# Fitting a Two-Helix Binder to a Leucine-Lined Groove

The target was the C-terminal helix domain of a plant (Brassicaceae) BLOC-1-related complex subunit 6 protein, possibly shown here as a single domain of a longer chain. Nothing described here was made or measured in a laboratory: the structures are models, and every statement about binding is a prediction.

Target sequence: MEAGAKVDVDRPVDEDSSAATDSVQDYGGRSEPSSLNQAEILRTLATVEKDSQAIAESFSSLFVSLRSTLSEATGSSVDHMSCFGDAAGRLQETALDAATKGNRYINSCLRLNEEIKGVENLAARLKHLRRNVDVLDTAVNKLLRPP

Starting design: PSDDDDDDIDDLRKLKKAIELIQLILDRLQKIIDKIKKSDDPETILKKFDELDRWSELLAEVVEIARTGDFSRLDEARDKYDRILDEFDDDDDN

Backbone model:
Amino acid sequence: MEAGAKVDVDRPVDEDSSAATDSVQDYGGRSEPSSLNQAEILRTLATVEKDSQAIAESFSSLFVSLRSTLSEATGSSVDHMSCFGDAAGRLQETALDAATKGNRYINSCLRLNEEIKGVENLAARLKHLRRNVDVLDTAVNKLLRPP
Amino acid sequence: PSDDDDDDIDDLRKLKKAIELIQLILDRLQKIIDKIKKSDDPETILKKFDELDRWSELLAEVVEIARTGDFSRLDEARDKYDRILDEFDDDDDN
């Protein structure tokens, strides 16, 4: 009796992380002092590049979110004015519609304020990046000017 | 003082120039962030975020130039710096 063998005895090791391969990259760090300084500069540059790319991606994401929120807030204000301008014969219905659109406008402005808080977090990350760049600058200056 | 020092020194000087450009871009980013924090006008904030996006993209480019040592791109990156500065300088109080 050899029924349809839907045999999936293969162990799915899909979640196996290759962390060991990624963590052992820098082998030749035992060079002369000038070579050691160059390796330190290259390592610091790699960290600065990673952080600057993350910051740039964060600003782009924040910009898209803020632009969307601002466009919604601006559109709600224009709709409110247009609704009010059409109110000549239906004041009660227009007033309710204007109040509803006004609430959307206020909620969009509150969201804008929350998105601006993200700028403060990015400013802190930018200060950290600047410290790393200043360390790099100091290391390069020592290599250019003998003490 | 040797002939090997000339090539290493030249690369270090180019790296120094890239670091200086990075520092200039970080200064622009900080100024714009400070203006965003003080502004309550949504259209001004949106324009400042557009400027932030341009500077942060250039920052990542110059850091890549410095990391890879592809300094042939540094003059073009400096030209981009000047173009961004000119493009947004009309709105700047500097």

The starting design was a 94-residue minibinder that laid two helices against the helices of the target. Its first helix ran along a target surface rich in leucine and valine, from Leu143 and Leu144 past Val140 and Val133 to Val119. Three salt bridges flanked the greasy contacts: binder Lys16 with target Asp137, binder Asp27 with target Arg130, and binder Arg67 with target Glu49. The second helix covered target Phe59, Phe63 and Leu70. This design was the first reference, and each step below was compared with the reference of its moment.

## Along the first helix

The first step combined leucine 15 to threonine with leucine 26 to methionine. In the reference, Leu15 rested against target Leu45 and Val140, and Leu26 against target Leu129, Arg130 and Val133. Relative to the reference, the pair seemed to leave predicted complex formation with the target unaffected. Thr15 kept only a light touch on Val140, while Met26 held its old neighbors and added Leu126. The smaller, more polar threonine may have cost something that methionine repaid, but the pair cannot show this. The reference stayed as it was.

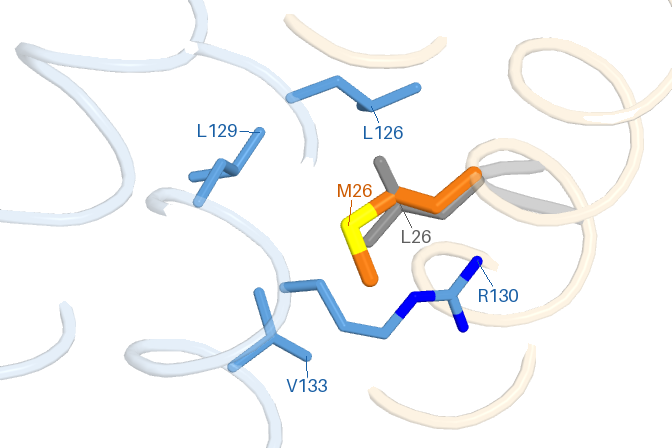
Leucine 26 to methionine, with the old side chain in gray, the new one in orange and target residues Leu126, Leu129, Arg130 and Val133 in blue. In every panel, a dashed line is a polar contact in that particular model; the description keeps to bonds found in a majority of the models.

The next step joined lysine 37 to leucine, near the end of helix 1, with aspartate 50 to glutamate on helix 2. Lys37 had lain along target Glu120, and Asp50 against target Phe63. With these two mutations under evaluation, the result was predicted to be a tighter binder of the target than the reference. Leu37 now met Val119 as well as Glu120, and Glu50 kept Phe63. A nonpolar side chain probably suits Val119 better than a charged one, although the two mutations were not separated. This design became the reference.

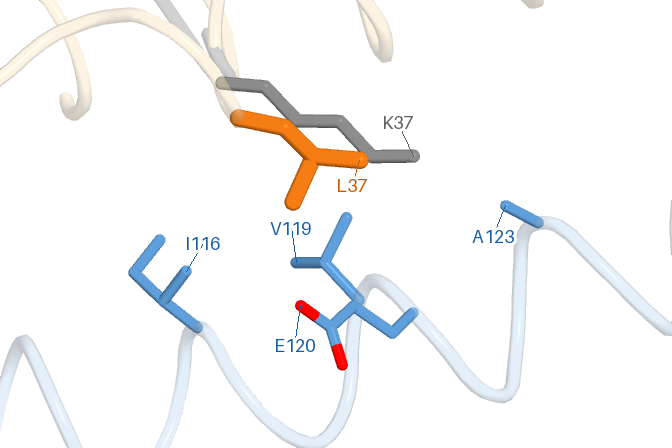
Lysine 37 to leucine, near target residues Ile116, Val119, Glu120 and Ala123.

## Polar and buried faces of the second helix

Aspartate 53 to serine was then tried with arginine 67 to asparagine. Asp53 had sat beside target Ser60 and Phe63. Arg67 had touched Leu45 and Ala46 and formed a salt bridge with Glu49. To sum up the predicted binding of this pair in a word, it would be worse. Ser53 hydrogen-bonded to Ser60, and Asn67 to Glu49. Asparagine carries no charge, so losing the salt bridge is a likely part of the cost. The reference was unchanged.

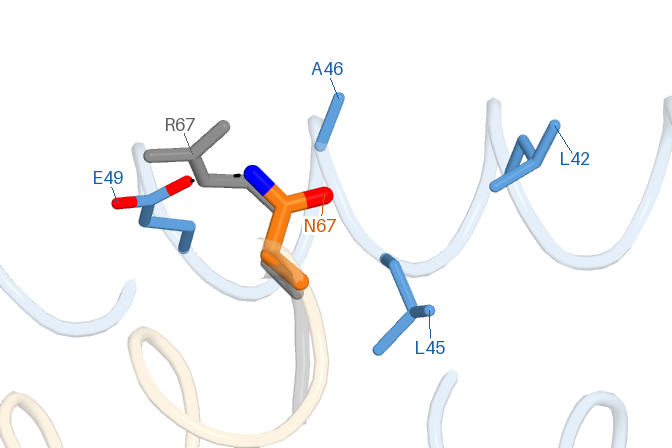
Arginine 67 to asparagine, facing target residues Leu42, Leu45, Ala46 and Glu49.

Proline 42 to valine came with glutamate 57 to aspartate. Pro42 had leaned on target Leu112, and Glu57 had only grazed Ala56. The modeled complex suggested that this pair, versus the reference, did not change binding to the target. Val42 still met Leu112, and Asp57 lightly touched Ala56 and Ser60. Each replacement resembled the original, nonpolar for nonpolar and acid for acid, which may be why little moved. The reference was kept.

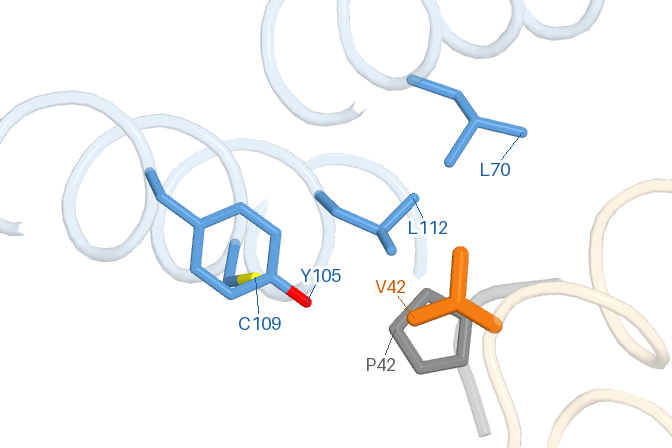
Proline 42 to valine, with target residues Leu70, Tyr105, Cys109 and Leu112.

Three helix 2 mutations followed together: phenylalanine 49 to leucine, leucine 59 to histidine and valine 63 to tyrosine. Phe49 had been surrounded by target Leu62, Phe63, Leu66 and Val119. Leu59 had covered Ser52, and Val63 had lain against Val48, Glu49 and Ser52. The triple variant's affinity for the target was estimated to be far lower than that of the reference. The model did not place this variant reliably, so its new contacts cannot be read. Histidine is more polar than leucine and tyrosine much larger than valine, and either may have hurt. The reference remained in place.

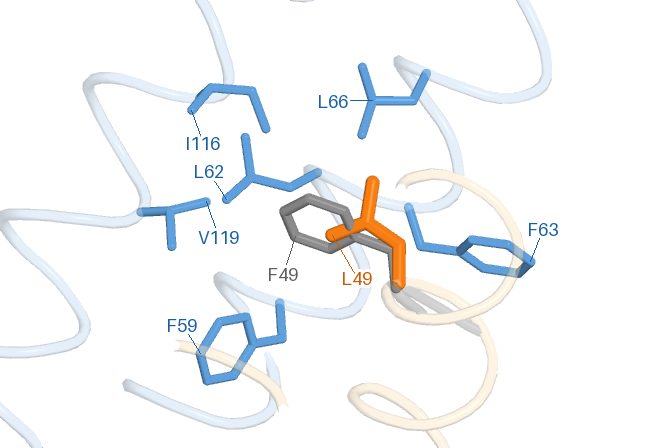
Phenylalanine 49 to leucine, laid onto the earlier design's pose, near target residues Phe59, Leu62, Phe63, Leu66, Ile116 and Val119.

## From Leu12 across to Phe49

The next step mutated leucine 12 to phenylalanine, glutamate 50 back to aspartate, and leucine 52 to valine. Leu12 had met target Leu143 and Leu144, Glu50 had met Phe63, and Leu52 had met Phe59. Relative to the reference, the three together seemed to disfavor predicted complex formation with the target. Phe12 reached Gln38 and Ile41 in addition to both leucines, while Asp50 and Val52 kept their partners. These contacts do not explain the loss; the smaller valine may simply have covered less of Phe59. The reference carried on unaltered.

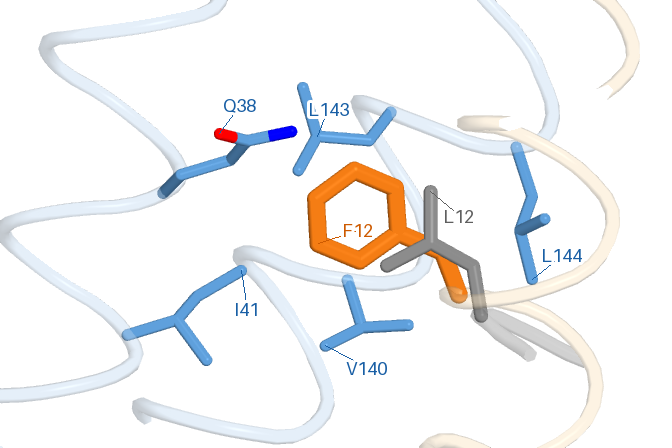
Leucine 12 to phenylalanine, with target residues Gln38, Ile41, Val140, Leu143 and Leu144.

Phenylalanine 49 to alanine was paired with aspartate 53 to serine. Phe49 still touched target Leu62, Phe63, Leu66 and Val119, and Asp53 still touched Ser60 and Phe63. With this pair under evaluation, the result was predicted to be a tighter binder of the target than the reference. Ala49 kept only Phe63, and Ser53 made light contact with Phe59, Ser60 and Phe63. Elsewhere, binder Ile36 gained Val119 and binder Ala60 gained Ser52. Fewer direct contacts do not account for a gain, though the small alanine may have relieved crowding. Both mutations were carried forward in a new reference.

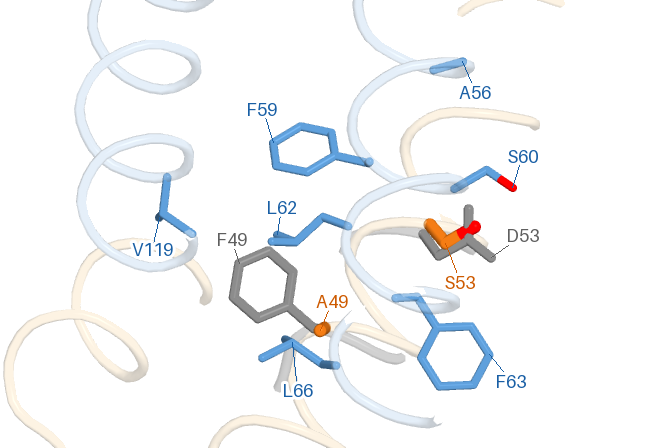
Phenylalanine 49 to alanine and aspartate 53 to serine, among target residues Ala56, Phe59, Ser60, Leu62, Phe63, Leu66 and Val119.

## Beside Arg130 and beside Leu70

Glutamine 23 to tyrosine, leucine 26 to arginine and valine 63 to serine were tested together. Gln23 had touched target Val133 and hydrogen-bonded to Asp134. Leu26 had covered Arg130 and Val133, and Val63 had covered Val48, Glu49 and Ser52. In a word, the predicted effect on binding was neutral. Tyr23 kept the bond to Asp134 and added contacts with Arg130 and Asp137. The Arg26 side chain hydrogen-bonded to the backbone of Leu126 but sat near Arg130, and Ser63 hydrogen-bonded to Ser52. Repulsion between the two arginines may have offset the new contacts. The reference did not change.

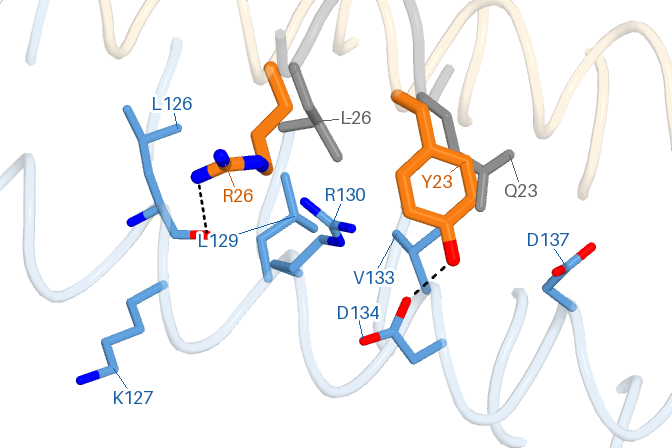
Glutamine 23 to tyrosine and leucine 26 to arginine, with target residues Leu126, Lys127, Leu129, Arg130, Val133, Asp134 and Asp137.

On helix 2, leucine 46 to valine accompanied lysine 47 to alanine. Leu46 had nestled among target Phe63, Leu66, Arg67 and Leu70, while Lys47 had no steady contact with the target. The modeled complex suggested that this pair, versus the reference, loosened binding to the target. Val46 met the same four residues and Ala47 met none, so the contacts do not reveal the cause. Valine is smaller than leucine and may have filled the site less well. The reference was retained.

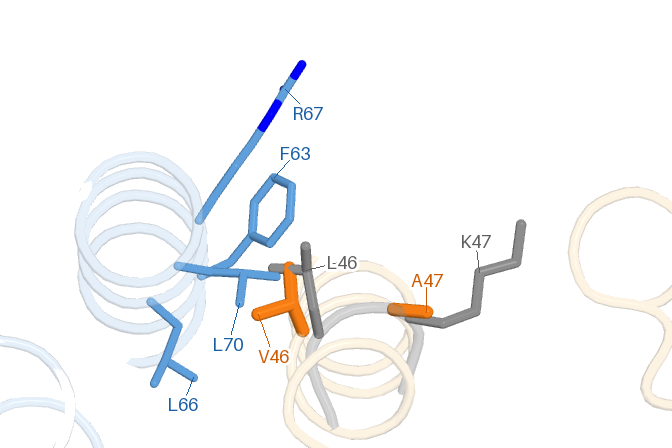
Leucine 46 to valine and lysine 47 to alanine, near target residues Phe63, Leu66, Arg67 and Leu70.

Back on helix 1, isoleucine 22 to methionine, leucine 26 to isoleucine and glutamine 30 to leucine were introduced at once. Ile22 had touched target Val133, Leu26 had touched Arg130 and Val133, and Gln30 had only brushed Lys127. The triple variant's affinity for the target was estimated to be higher than that of the reference. Met22 kept Val133, Ile26 met Leu129 and Arg130, and Leu30 settled against Ala123, Leu126 and Lys127. Swapping a polar side chain for a greasy one beside Ala123 and Leu126 is a plausible contributor, though no mutation was isolated. All three entered the new reference.

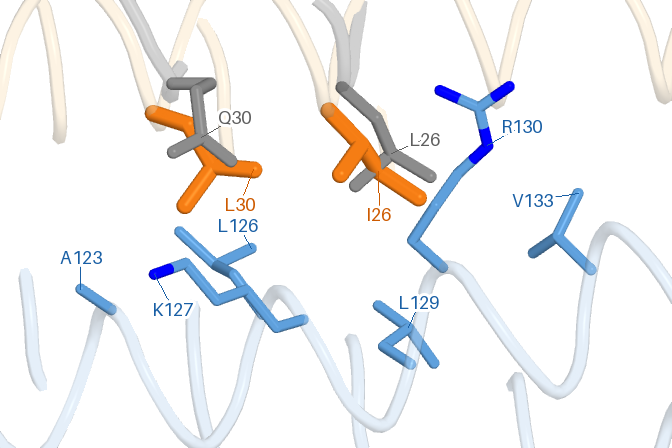
Leucine 26 to isoleucine and glutamine 30 to leucine, with target residues Ala123, Leu126, Lys127, Leu129, Arg130 and Val133.

## Helix centers and edges

Isoleucine 32 to threonine was combined with alanine 60 to valine. Ile32 had no steady target contact, and Ala60 had rested on target Ser52 and Gln53. Relative to the reference, the pair seemed to leave predicted complex formation with the target unaffected. Thr32 still met nothing on the target, and Val60 met the same two residues. The modest increase in size at position 60 apparently brought no clear benefit. The reference stood.

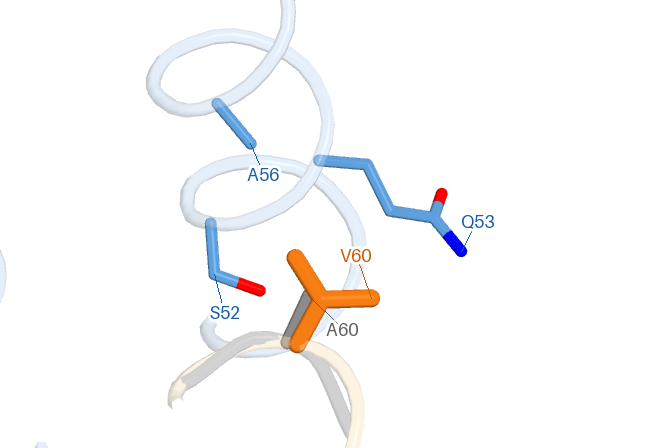
Alanine 60 to valine, beside target residues Ser52, Gln53 and Ala56.

Two aromatic residues were then placed on helix 1, through leucine 15 to tyrosine and methionine 22 to phenylalanine. Leu15 had leaned on target Val140, and Met22 on Val133. With this pair under evaluation, the result was predicted to be a far looser binder of the target than the reference. Tyr15 touched Leu45 instead of Val140, while Phe22 kept Val133. Large, rigid rings may fit this surface poorly, but the share of each is unknown. The reference was left alone.

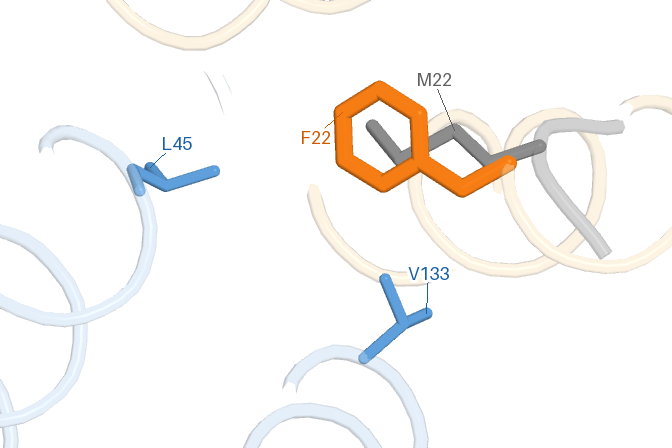
Methionine 22 to phenylalanine, with target residues Leu45 and Val133.

Aspartate 7 to glutamine, leucine 52 to methionine and arginine 67 to lysine made up the next step. Asp7 had no steady target contact, Leu52 had covered target Phe59, and Arg67 had held its salt bridge with Glu49. In a word, predicted binding was worse. Gln7 remained without a partner, Met52 kept Phe59, and Lys67 kept the salt bridge. Binder Leu59 lost its contact with Ser52, but the contacts offer no firm explanation. The reference was not replaced.

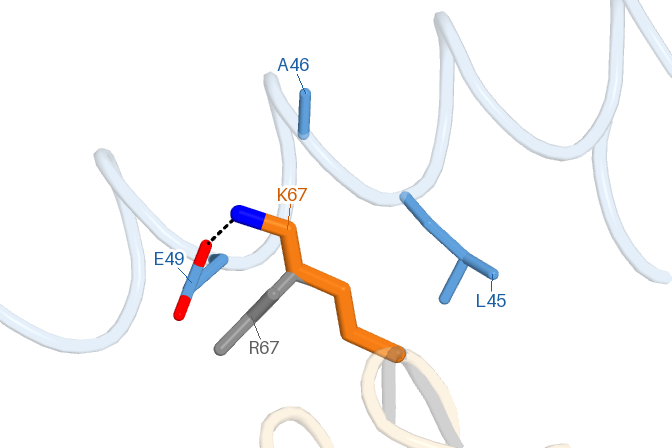
Arginine 67 to lysine, facing target residues Leu45, Ala46 and Glu49.

## The Val119 and Glu120 end of helix 1

Isoleucine 19 to methionine, isoleucine 33 to arginine and leucine 37 to phenylalanine were combined. Ile19 had lain against target Leu136, Asp137 and Val140. Ile33 had fitted among Phe59, Val119 and Ala123, and Leu37 had touched Glu120. The modeled complex suggested that this trio, versus the reference, greatly loosened binding to the target. The variant's placement was too uncertain to read new contacts. Putting a charged arginine among those nonpolar neighbors is a likely problem, though not an isolated one. The reference was unaffected.

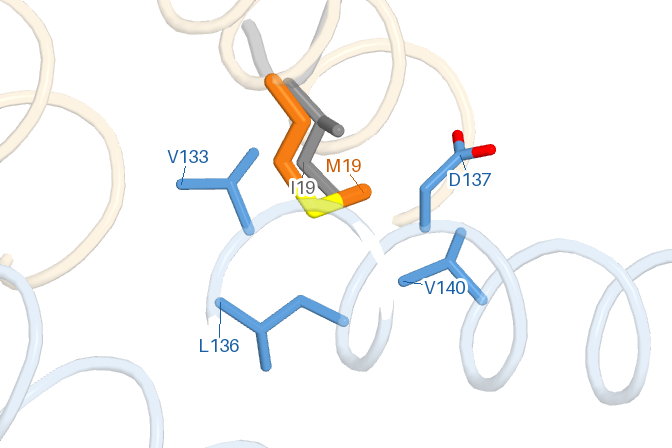
Isoleucine 19 to methionine, with target residues Val133, Leu136, Asp137 and Val140.

Leucine 37 to phenylalanine was also tried with proline 42 to methionine. Leu37 had touched target Glu120, and Pro42 had touched Leu70. The double variant's affinity for the target was estimated to be lower than that of the reference. Phe37 reached Ile116, Val119 and Glu120, and Met42 reached Leu112 and Ile116. The broader contact did not translate into a predicted gain, and the contacts do not say why. The reference held.

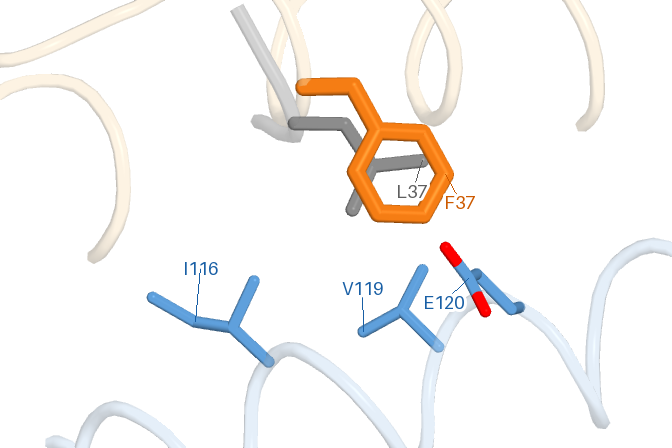
Leucine 37 to phenylalanine, near target residues Ile116, Val119 and Glu120.

The overall best was therefore the design carrying Met22, Ile26, Leu30, Leu37, Ala49, Glu50 and Ser53. Its predicted binding was far better than that of the starting design.

Final design: PSDDDDDDIDDLRKLKKAIELMQLIIDRLLKIIDKILKSDDPETILKKAEELSRWSELLAEVVEIARTGDFSRLDEARDKYDRILDEFDDDDDN

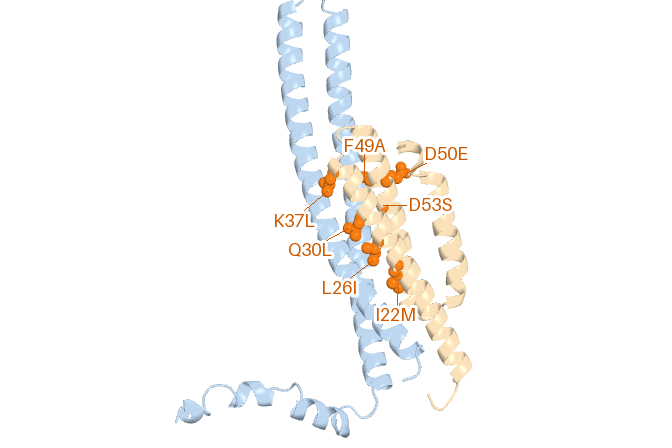
The whole final complex, with the target in pale blue, the binder in pale orange and the side chains that differ from the start as orange spheres.

## What this target wants from a binder

The predictions favor a nonpolar stripe along helix 1. Leu12, Leu15, Ile19, Met22, Ile26, Leu30, Ile33 and Leu37 follow the target from Leu143 and Leu144 to Val119 and Glu120. Leucine at 30 and 37 arrived in steps with predicted gains. Phenylalanine at 12, 22 or 37 and tyrosine at 15 appeared only in steps with predicted losses, so large aromatics there are best avoided. Position 26 looked more tolerant, and a charge at 33 looks risky.

On helix 2, the predictions favor leucine at 46 and 52, facing target Phe63, Leu70 and Phe59; every replacement tried there came in a losing combination. Position 49 seems to prefer small alanine over phenylalanine, while leucine there appeared only in a failing trio. Serine at 53 had mixed results, losing beside Asn67 and gaining beside Ala49, so its own value is unsettled. Glutamate at 50 did better than aspartate, but always in company.

Charge matters at the rim. Arg67 is favored opposite target Glu49, since both asparagine and lysine came in losing steps. Lys16 and Asp27 keep salt bridges with target Asp137 and Arg130; neither was varied, so keeping them is prudent rather than proven. Because every step combined mutations, testing them singly would be the best way to sharpen these lessons.